# Shaping a nanobody against diaminopimelate epimerase

The target is a Streptococcus diaminopimelate epimerase, possibly just one domain of it. The site lies where the end of a helix and its following loop meet neighboring strands. All structures and binding outcomes here come from computation, not measurement.

Target sequence: MKEKIYHPQLEHSAKNMGSGGLEVLSTPALVAFMENLAYEVLQENLPKGQSSVGTQISIEHLAASPIHQTIRIQINEWKKDGRKHIFTLQAYANQTLLATAQHTRYIVDVERFLGKLS

Starting nanobody: QVQLVESGGGLVQAGASLRLSCAASGSFSSDEVWFMGWYRQAPGKQRELVAAINLDEGTINYADSVKGRFTISRDRAKNMVYLQMNSLKPEDTAVYYCNFLLEKDTIVRPSWGQGTQVTVSS

Structure prediction before any mutation:
């Protein structure tokens, strides 16, 4: 089971990110941390020239946390269908469940992917 | 339920060769394995991918630092994966780990070995 510890800062607050008015950990920042973990898990197994891109994430942000509270994020399940990878994640503050998420990423060839944008 | 055991490490002089082996055992079908990789971790550094076979993509990939010197191969019938390491350099000194990624009913299950030490003296 892969997990990672995150240390949110004031820039990750709802107030500073513009997603709300309070100095609490924002939902968008938590989404970014969850994507980061899934990204790193895939990148560990990819050669140079390949990466992954997120195409979907759904989150249930179940409890608030103070902005400087240490957050532990873990992958609970990893599914694969070809280049499509689906992760189920949970985020915790100590023993309190803060959020659950499901996240989809696709493996891409970097040059081909970026070439289509230009 | 998959156990990986690495072997073949040791102390050698620069320029020598070693062949690492990774034996997979336990309750699984060889058809479930879709990725086999060798990784290494030097003291104070992060673990890095050295060589991998991706069966879904039909590809074999190497880190730039080992291209032309290392060769990954497998024996599907015996659930073995090998790393032939030629022209060894002191920079290759690390603990080498074997990794299999299995998939059954879409669910991915990673399995890691405990590692084998490779030390290359100058």

Numbering is sequential along each chain, not by an antibody scheme. Initially, the nanobody's CDR3 loop pairs backbone to backbone with the target strand at Trp78 and Lys80, while its Phe35 and Tyr39 meet the target's helix at Asn45. Each round makes replacements in the parent, the best design so far.

## Round 1

Would swapping the parent for D56S/N61G/T106R/V108I improve predicted binding? No, it is a large setback, with no reliable binding arrangement. In CDR2, Asp56 had formed a salt bridge with target Lys80, and Asn61 had touched target Pro47. CDR3's Thr106 and Val108 had paired with the strand. Removing an acid and adding arginine near lysines may be unfavorable, but no replacement is isolated.

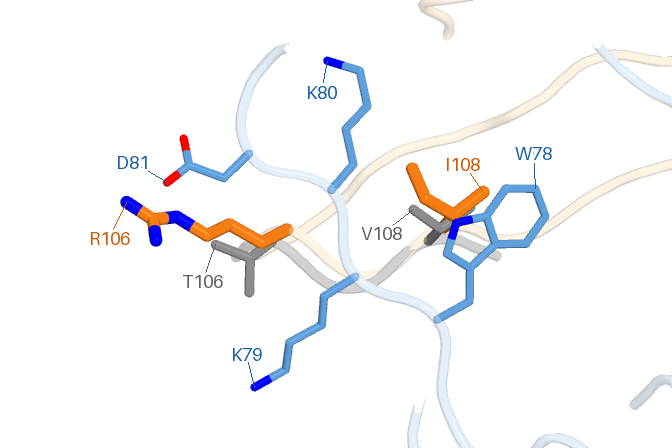
V108I and T106R beside target Trp78 to Asp81, with old side chains gray, new ones orange and target residues blue. Dashes in these pictures mark polar contacts in a single prediction; some don't hold up in repeat predictions, and the text doesn't count them.

## Round 2

Is the predicted effect of V108Y/P110E on affinity enhancing, neutral or detrimental? Strongly detrimental, and the model cannot place the binder with confidence. Val108 and Pro110 had both rested against target Trp78. A bulky ring and a charged side chain may fit that surface less well than compact nonpolar ones.

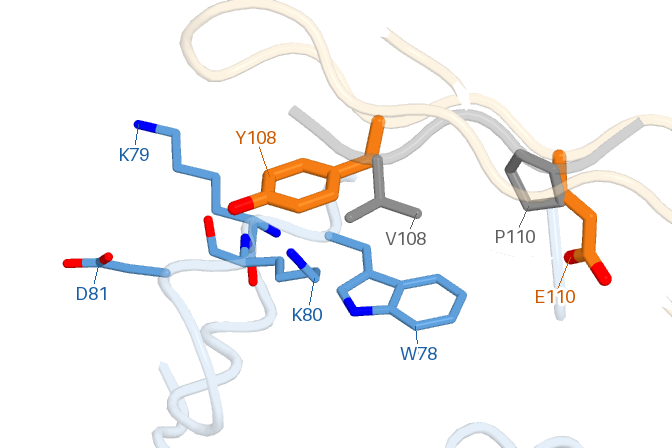
V108Y/P110E laid onto the parent's pose, near target Trp78 to Asp81.

## Round 3

What does D56H/N61Y/L101Q/V108I do to the modelled strength of the complex? It weakens it greatly, leaving no convincing placement. The binder gives up the acid that paired with target Lys80, and CDR3's Leu101, formerly against target Asn45, turns polar. Side chains 61 and 108 also grow, so the cause stays uncertain.

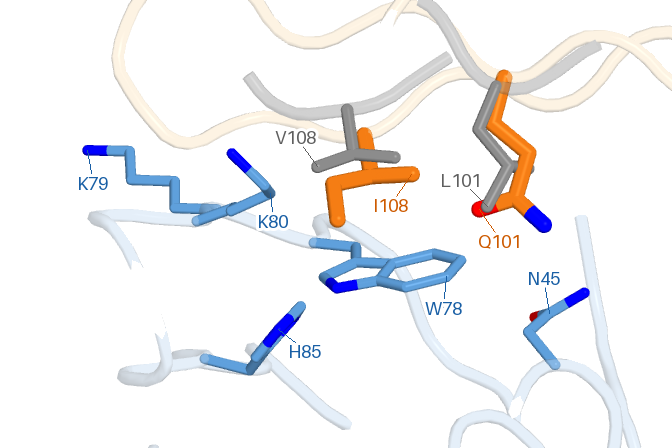
V108I and L101Q laid onto the parent's pose, near target Asn45, Trp78 and Lys80.

## Round 4

Is N54R/T106G likely to harm binding? No, it is predicted to help, and it becomes the parent. CDR2's Asn54 had no lasting contact, whereas the longer Arg54 hydrogen-bonds to the backbone of target Asn45. Gly106 keeps the backbone bond to target Lys80, which needs no side chain. The added reach plausibly helps, though the replacements are not tested apart.

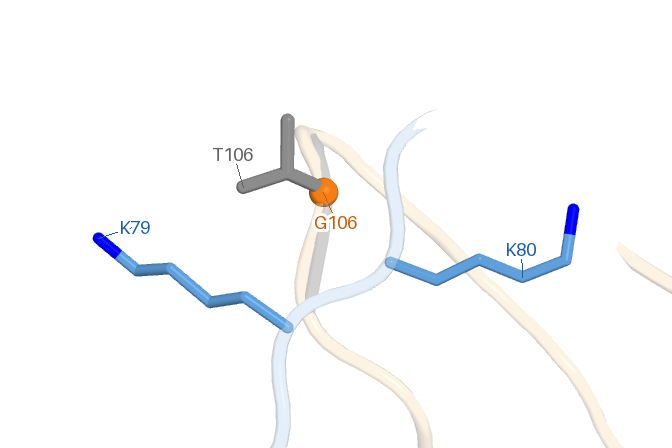
T106G beside target Lys79 and Lys80.

## Round 5

Is F35S/R54W/I107F/V108I expected to keep, gain or lose binding? It is likely to lose a great deal. CDR1's Ser35 hydrogen-bonds to target Asn45, where phenylalanine had rested, but Trp54 trades arginine's backbone bond for contact with target Asn45 and Leu46. Phe107 adds target Glu77, while Ile108 leaves target Lys79. The binder shifts, and its Arg47 loses a salt bridge to target Glu44. These mixed changes identify no single cause.

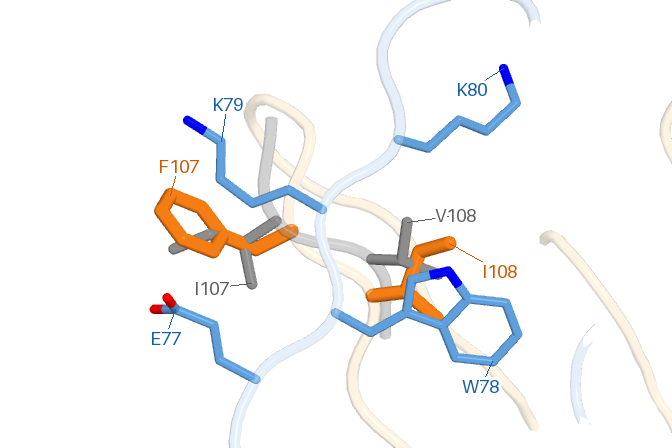
V108I and I107F beside target Glu77 to Lys80.

## Round 6

Does F35Y/V108I hurt or help predicted binding? It hurts badly, and no dependable complex emerges. Both replacements are small additions: a hydroxyl on the ring facing target Asn45, and a methylene against target Trp78 to Lys80. This parent may have little spare room at one of those spots.

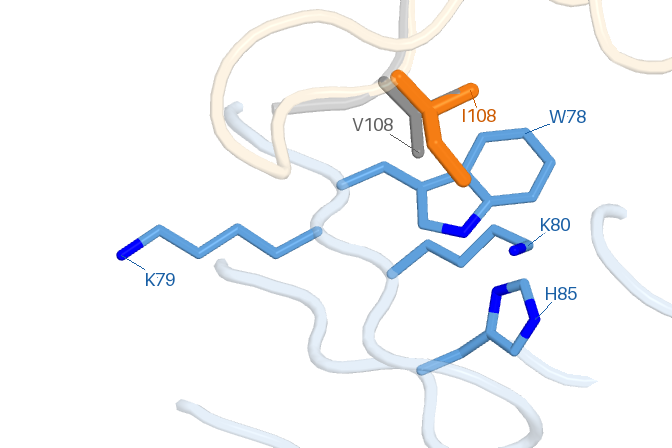
V108I beside target Trp78, Lys80 and His85.

## Round 7

Would E32D/F35S/G58R/R109S be a better predicted binder than the parent? Yes, and it is carried forward. Only position 35 has a steady target contact, with serine hydrogen-bonding to Asn45 in place of the ring's packing. The binder resettles, bringing CDR1's Trp34 against target Asn45, Trp78 and His85, although its Tyr39 bond to Asn45 and Arg47 bridge to Glu44 disappear. The smaller serine may let Trp34 nestle in, but similar contacts arise in round 5, so the accompanying replacements matter.

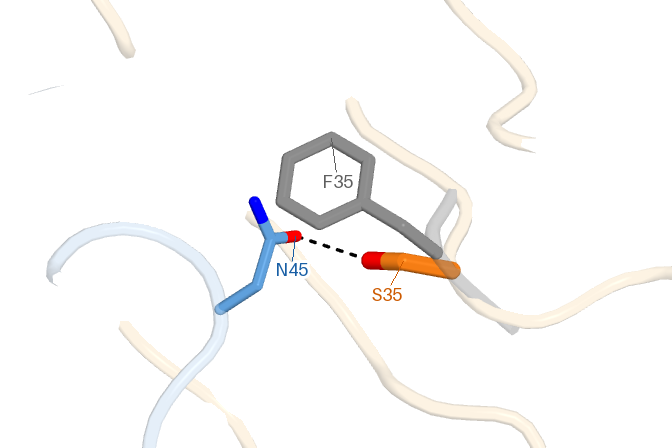
F35S beside target Asn45, with the old binder laid onto the new pose.

## Round 8

How should the predicted effect of N61T/V108I on affinity be classed? As neutral, so the parent stays. Asn61 had bonded to the backbone of target Glu44 and Leu46, and threonine keeps only the Glu44 link. Ile108 preserves valine's contacts, and binder Glu103 gains a salt bridge to target Lys80. Isoleucine thus seems tolerable here, despite appearing in earlier setbacks.

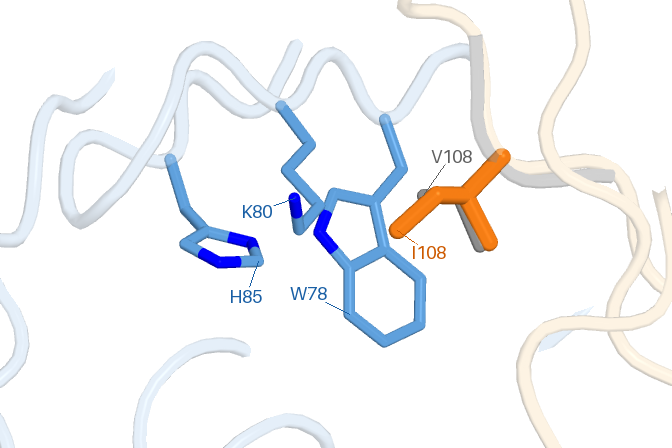
V108I beside target Trp78, Lys80 and His85.

## Round 9

What does V108M/P110Q do to the complex's computed strength? It weakens it. Met108 keeps the strand pairing and adds target Lys79, while Gln110, like proline, only grazes target Met1 and Lys2. However, binder Tyr39, Asn99 and Trp112 all let go of target Lys2, which probably outweighs the added contact.

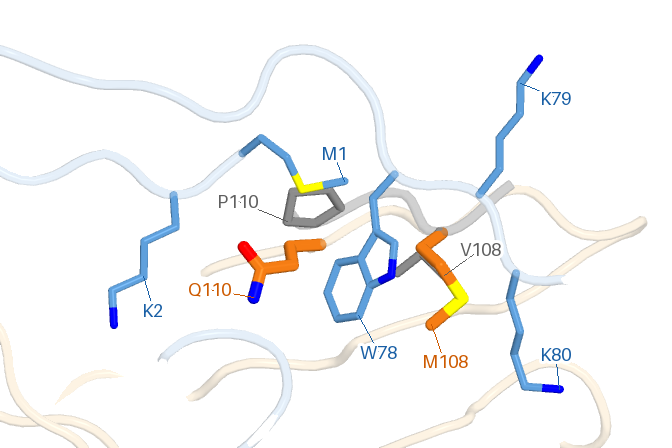
V108M/P110Q near target Met1, Lys2 and Trp78 to Lys80.

## Round 10

Is E103W/I107Y likely to be harmful? Yes, severely in the prediction, which finds no trustworthy docking position. CDR3's Glu103 had lain against target Lys80, a natural partner for an acid, while Ile107 had just brushed target Trp78. Large rings may crowd this edge or disturb the loop.

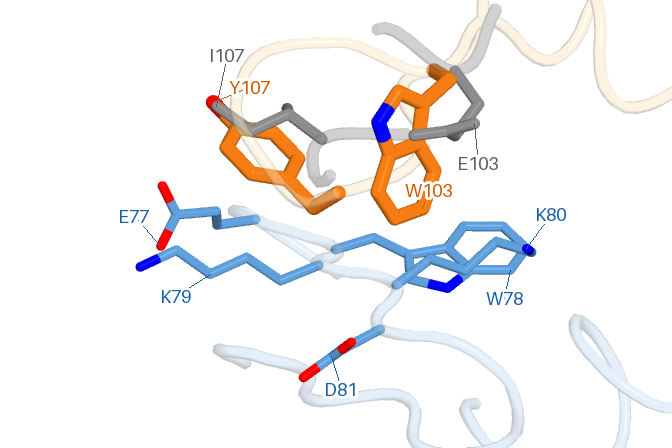
E103W/I107Y laid onto the parent's pose, near target Glu77 to Asp81.

## Round 11

Should we expect N99G/V108L to keep, gain or lose binding? It is predicted to lose some. Glycine removes the CDR3 amide that hydrogen-bonded to target Lys2, and binder Tyr39 and Trp112 release that lysine too. Leu108 retains valine's contacts and binder Glu103 gains a bridge to target Lys80, so the loss around Lys2 is the likelier cause.

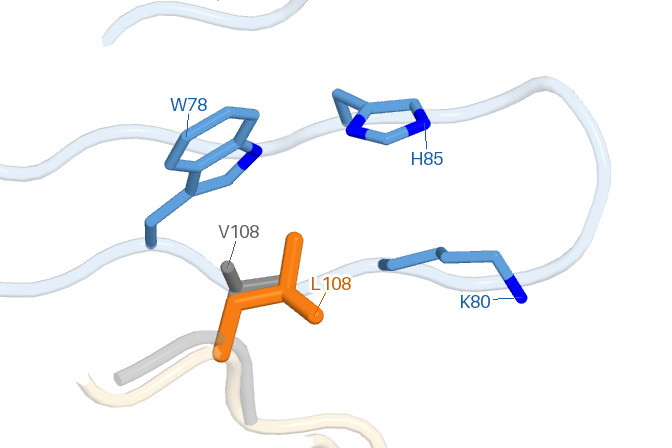
V108L beside target Trp78, Lys80 and His85.

## Round 12

Does S35W/R54N/G106T/S109T help or hurt in the model? It hurts. Trp35 lies against target Asn45 and Leu46 without serine's hydrogen bond, and Asn54 loses arginine's link to Asn45. Thr106 keeps the strand pairing, and position 109 remains uninvolved. The binder moves, recovering older bonds to the helix but pulling its Trp34 off target Asn45 and Trp78. Bulk at 35 may obstruct that seating.

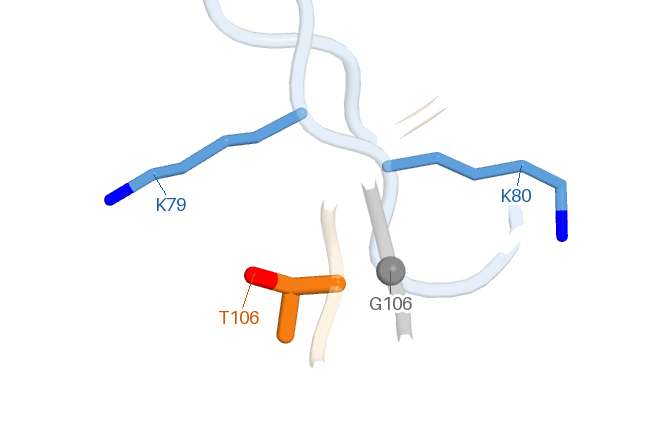
G106T beside target Lys79 and Lys80.

## Round 13

Would trading the parent for S35A/N61D improve predicted binding? No, it is a major setback, without a credible bound arrangement. Alanine lacks the hydroxyl that bonded to target Asn45. Aspartate resembles asparagine in shape, but cannot donate hydrogen bonds to the target backbone and brings negative charge near target Glu44. Either change could be responsible.

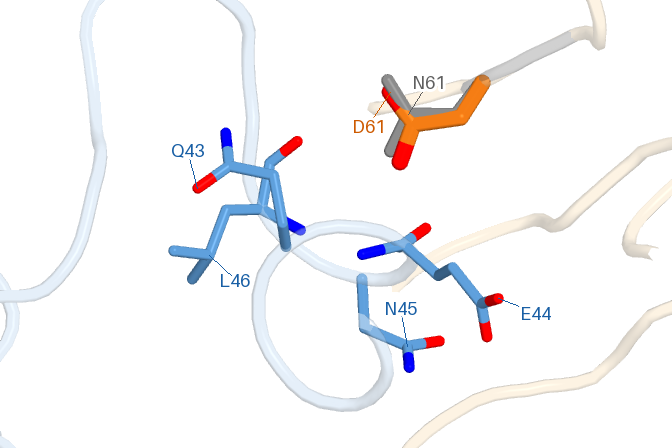
N61D laid onto the parent's pose, near target Gln43 to Leu46.

## Round 14

Is W34Y/P110L predicted to enhance affinity, leave it alone or reduce it? It reduces it. Trp34 had spanned target Asn45, Trp78, Lys80 and His85, whereas the smaller tyrosine reaches only Lys80. Leu110 finds target Trp78, but the binder slides, losing its Ser35 bond to Asn45 and its Tyr39 bonds to Lys2 and Glu44. New contacts elsewhere apparently fail to compensate.

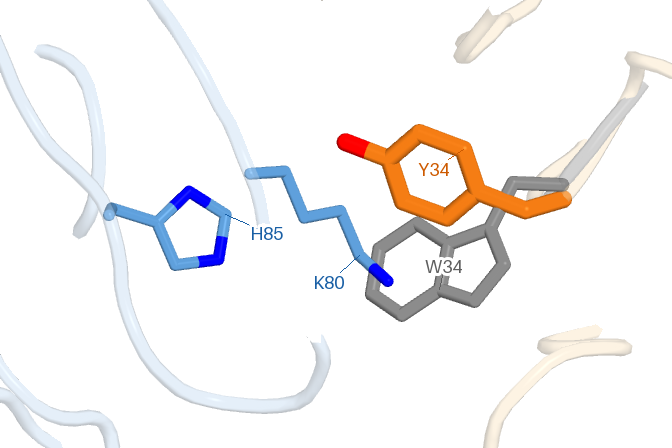
W34Y near target Lys80 and His85, with the old binder laid onto the new pose.

## Round 15

What happens to the predicted strength of the complex with R54N/L101Y/E103N/P110D? It drops sharply, and the binder docks in a different way. The replaced residues had met target Asn45, Trp78, Lys80 and, faintly, the N-terminus, respectively. None of their successors holds a steady contact, suggesting that too many supports go at once.

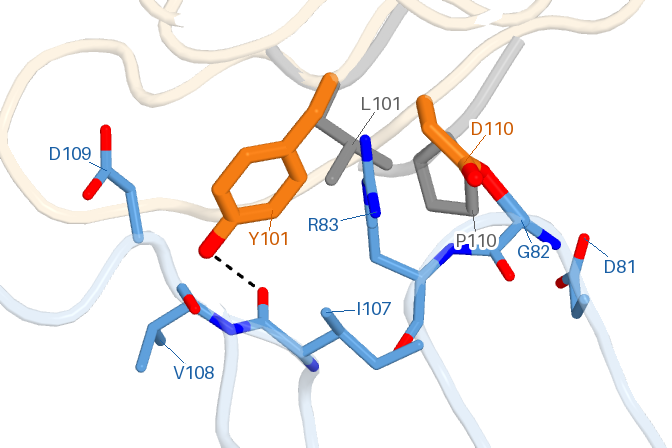
L101Y and P110D near target Asp81 to Arg83 and target Ile107 to Asp109, with the old binder laid onto the new pose.

## Round 16

Is W34Y/S35R likely to damage binding? Yes, the prediction is weaker. Arg35 still hydrogen-bonds to target Asn45, but Tyr34 again touches only target Lys80. Binder Tyr39 and Asn99 lose target Lys2, and binder Asn61 loses the Glu44 backbone, although Glu103 gains its Lys80 bridge. Together with round 14, this suggests tryptophan's broad ring matters.

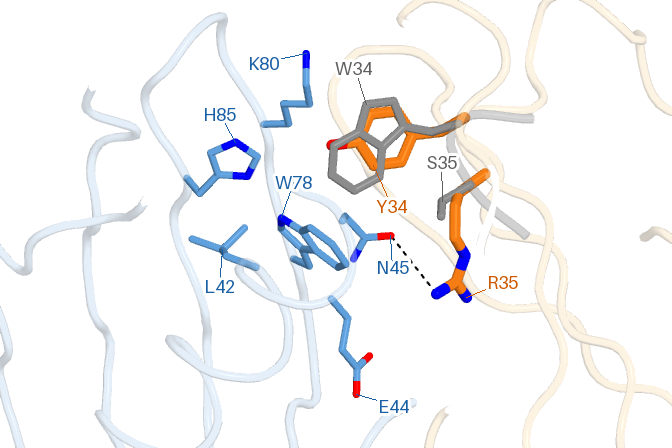
W34Y/S35R near target Asn45, Trp78, Lys80 and His85.

## Round 17

Is R54L/L55S expected to keep, gain or lose binding? It is likely to gain, and it replaces the parent. Leu54 rests against target Asn45 instead of bonding to its backbone, and binder Thr59 leaves target Leu46. Position 55 has no steady contact either way. Moderate nonpolar packing may suit 54, but the contacts do not fully explain the gain, and Ser55 may contribute.

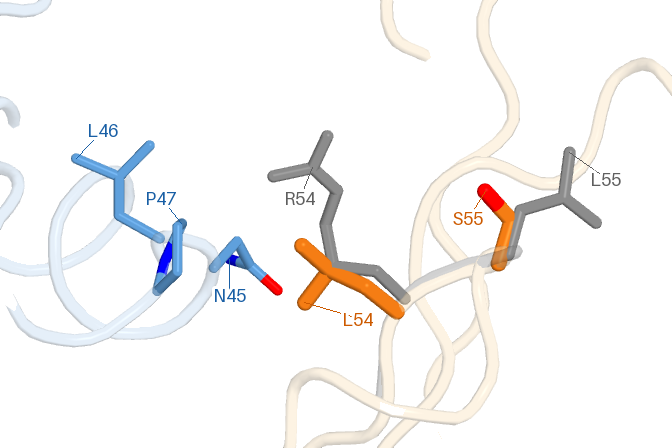
R54L/L55S near target Asn45, Leu46 and Pro47.

## What the target wants

The best design combines rounds 4, 7 and 17, carrying E32D/F35S/N54L/L55S/G58R/T106G/R109S. Its predicted binding is far better than the start's, and its interface is modelled with confidence.

Final nanobody: QVQLVESGGGLVQAGASLRLSCAASGSFSSDDVWSMGWYRQAPGKQRELVAAILSDERTINYADSVKGRFTISRDRAKNMVYLQMNSLKPEDTAVYYCNFLLEKDGIVSPSWGQGTQVTVSS

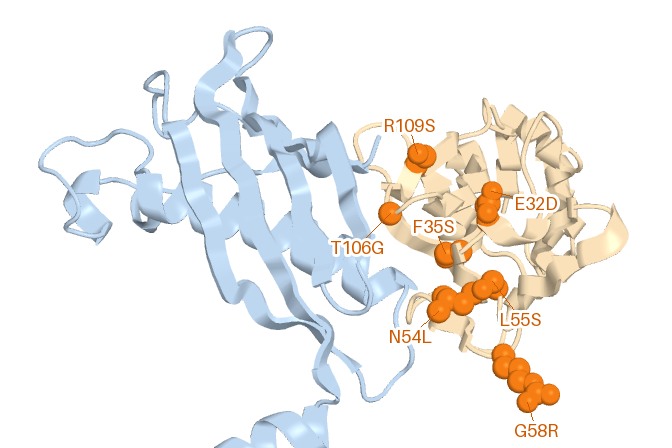
The final complex, with the target pale blue, the binder pale orange and side chains that differ from the start as orange spheres.

The predictions favor tryptophan at binder position 34, spanning the target's helix and strands, beside a small hydrogen-bonding serine at 35. Leucine at 54 suits target Asn45, and a compact hydrogen-bond donor at 61 suits the nearby target backbone.

Along the target strand, they favor backbone pairing through binder positions 106 and 108, with valine or perhaps isoleucine at 108. Binder Leu101 covers target Trp78, and Glu103 lies by target Lys80. Binder Tyr39, Asn99, Pro110 and Trp112 surround target Lys2, and losing contacts there repeatedly accompanies weaker predictions.

The predictions discourage shrinking Trp34, enlarging position 35, putting an acid at 61 or 110, and adding aromatic rings to the contacting stretch of CDR3. Because every round combines replacements, these preferences remain inferences.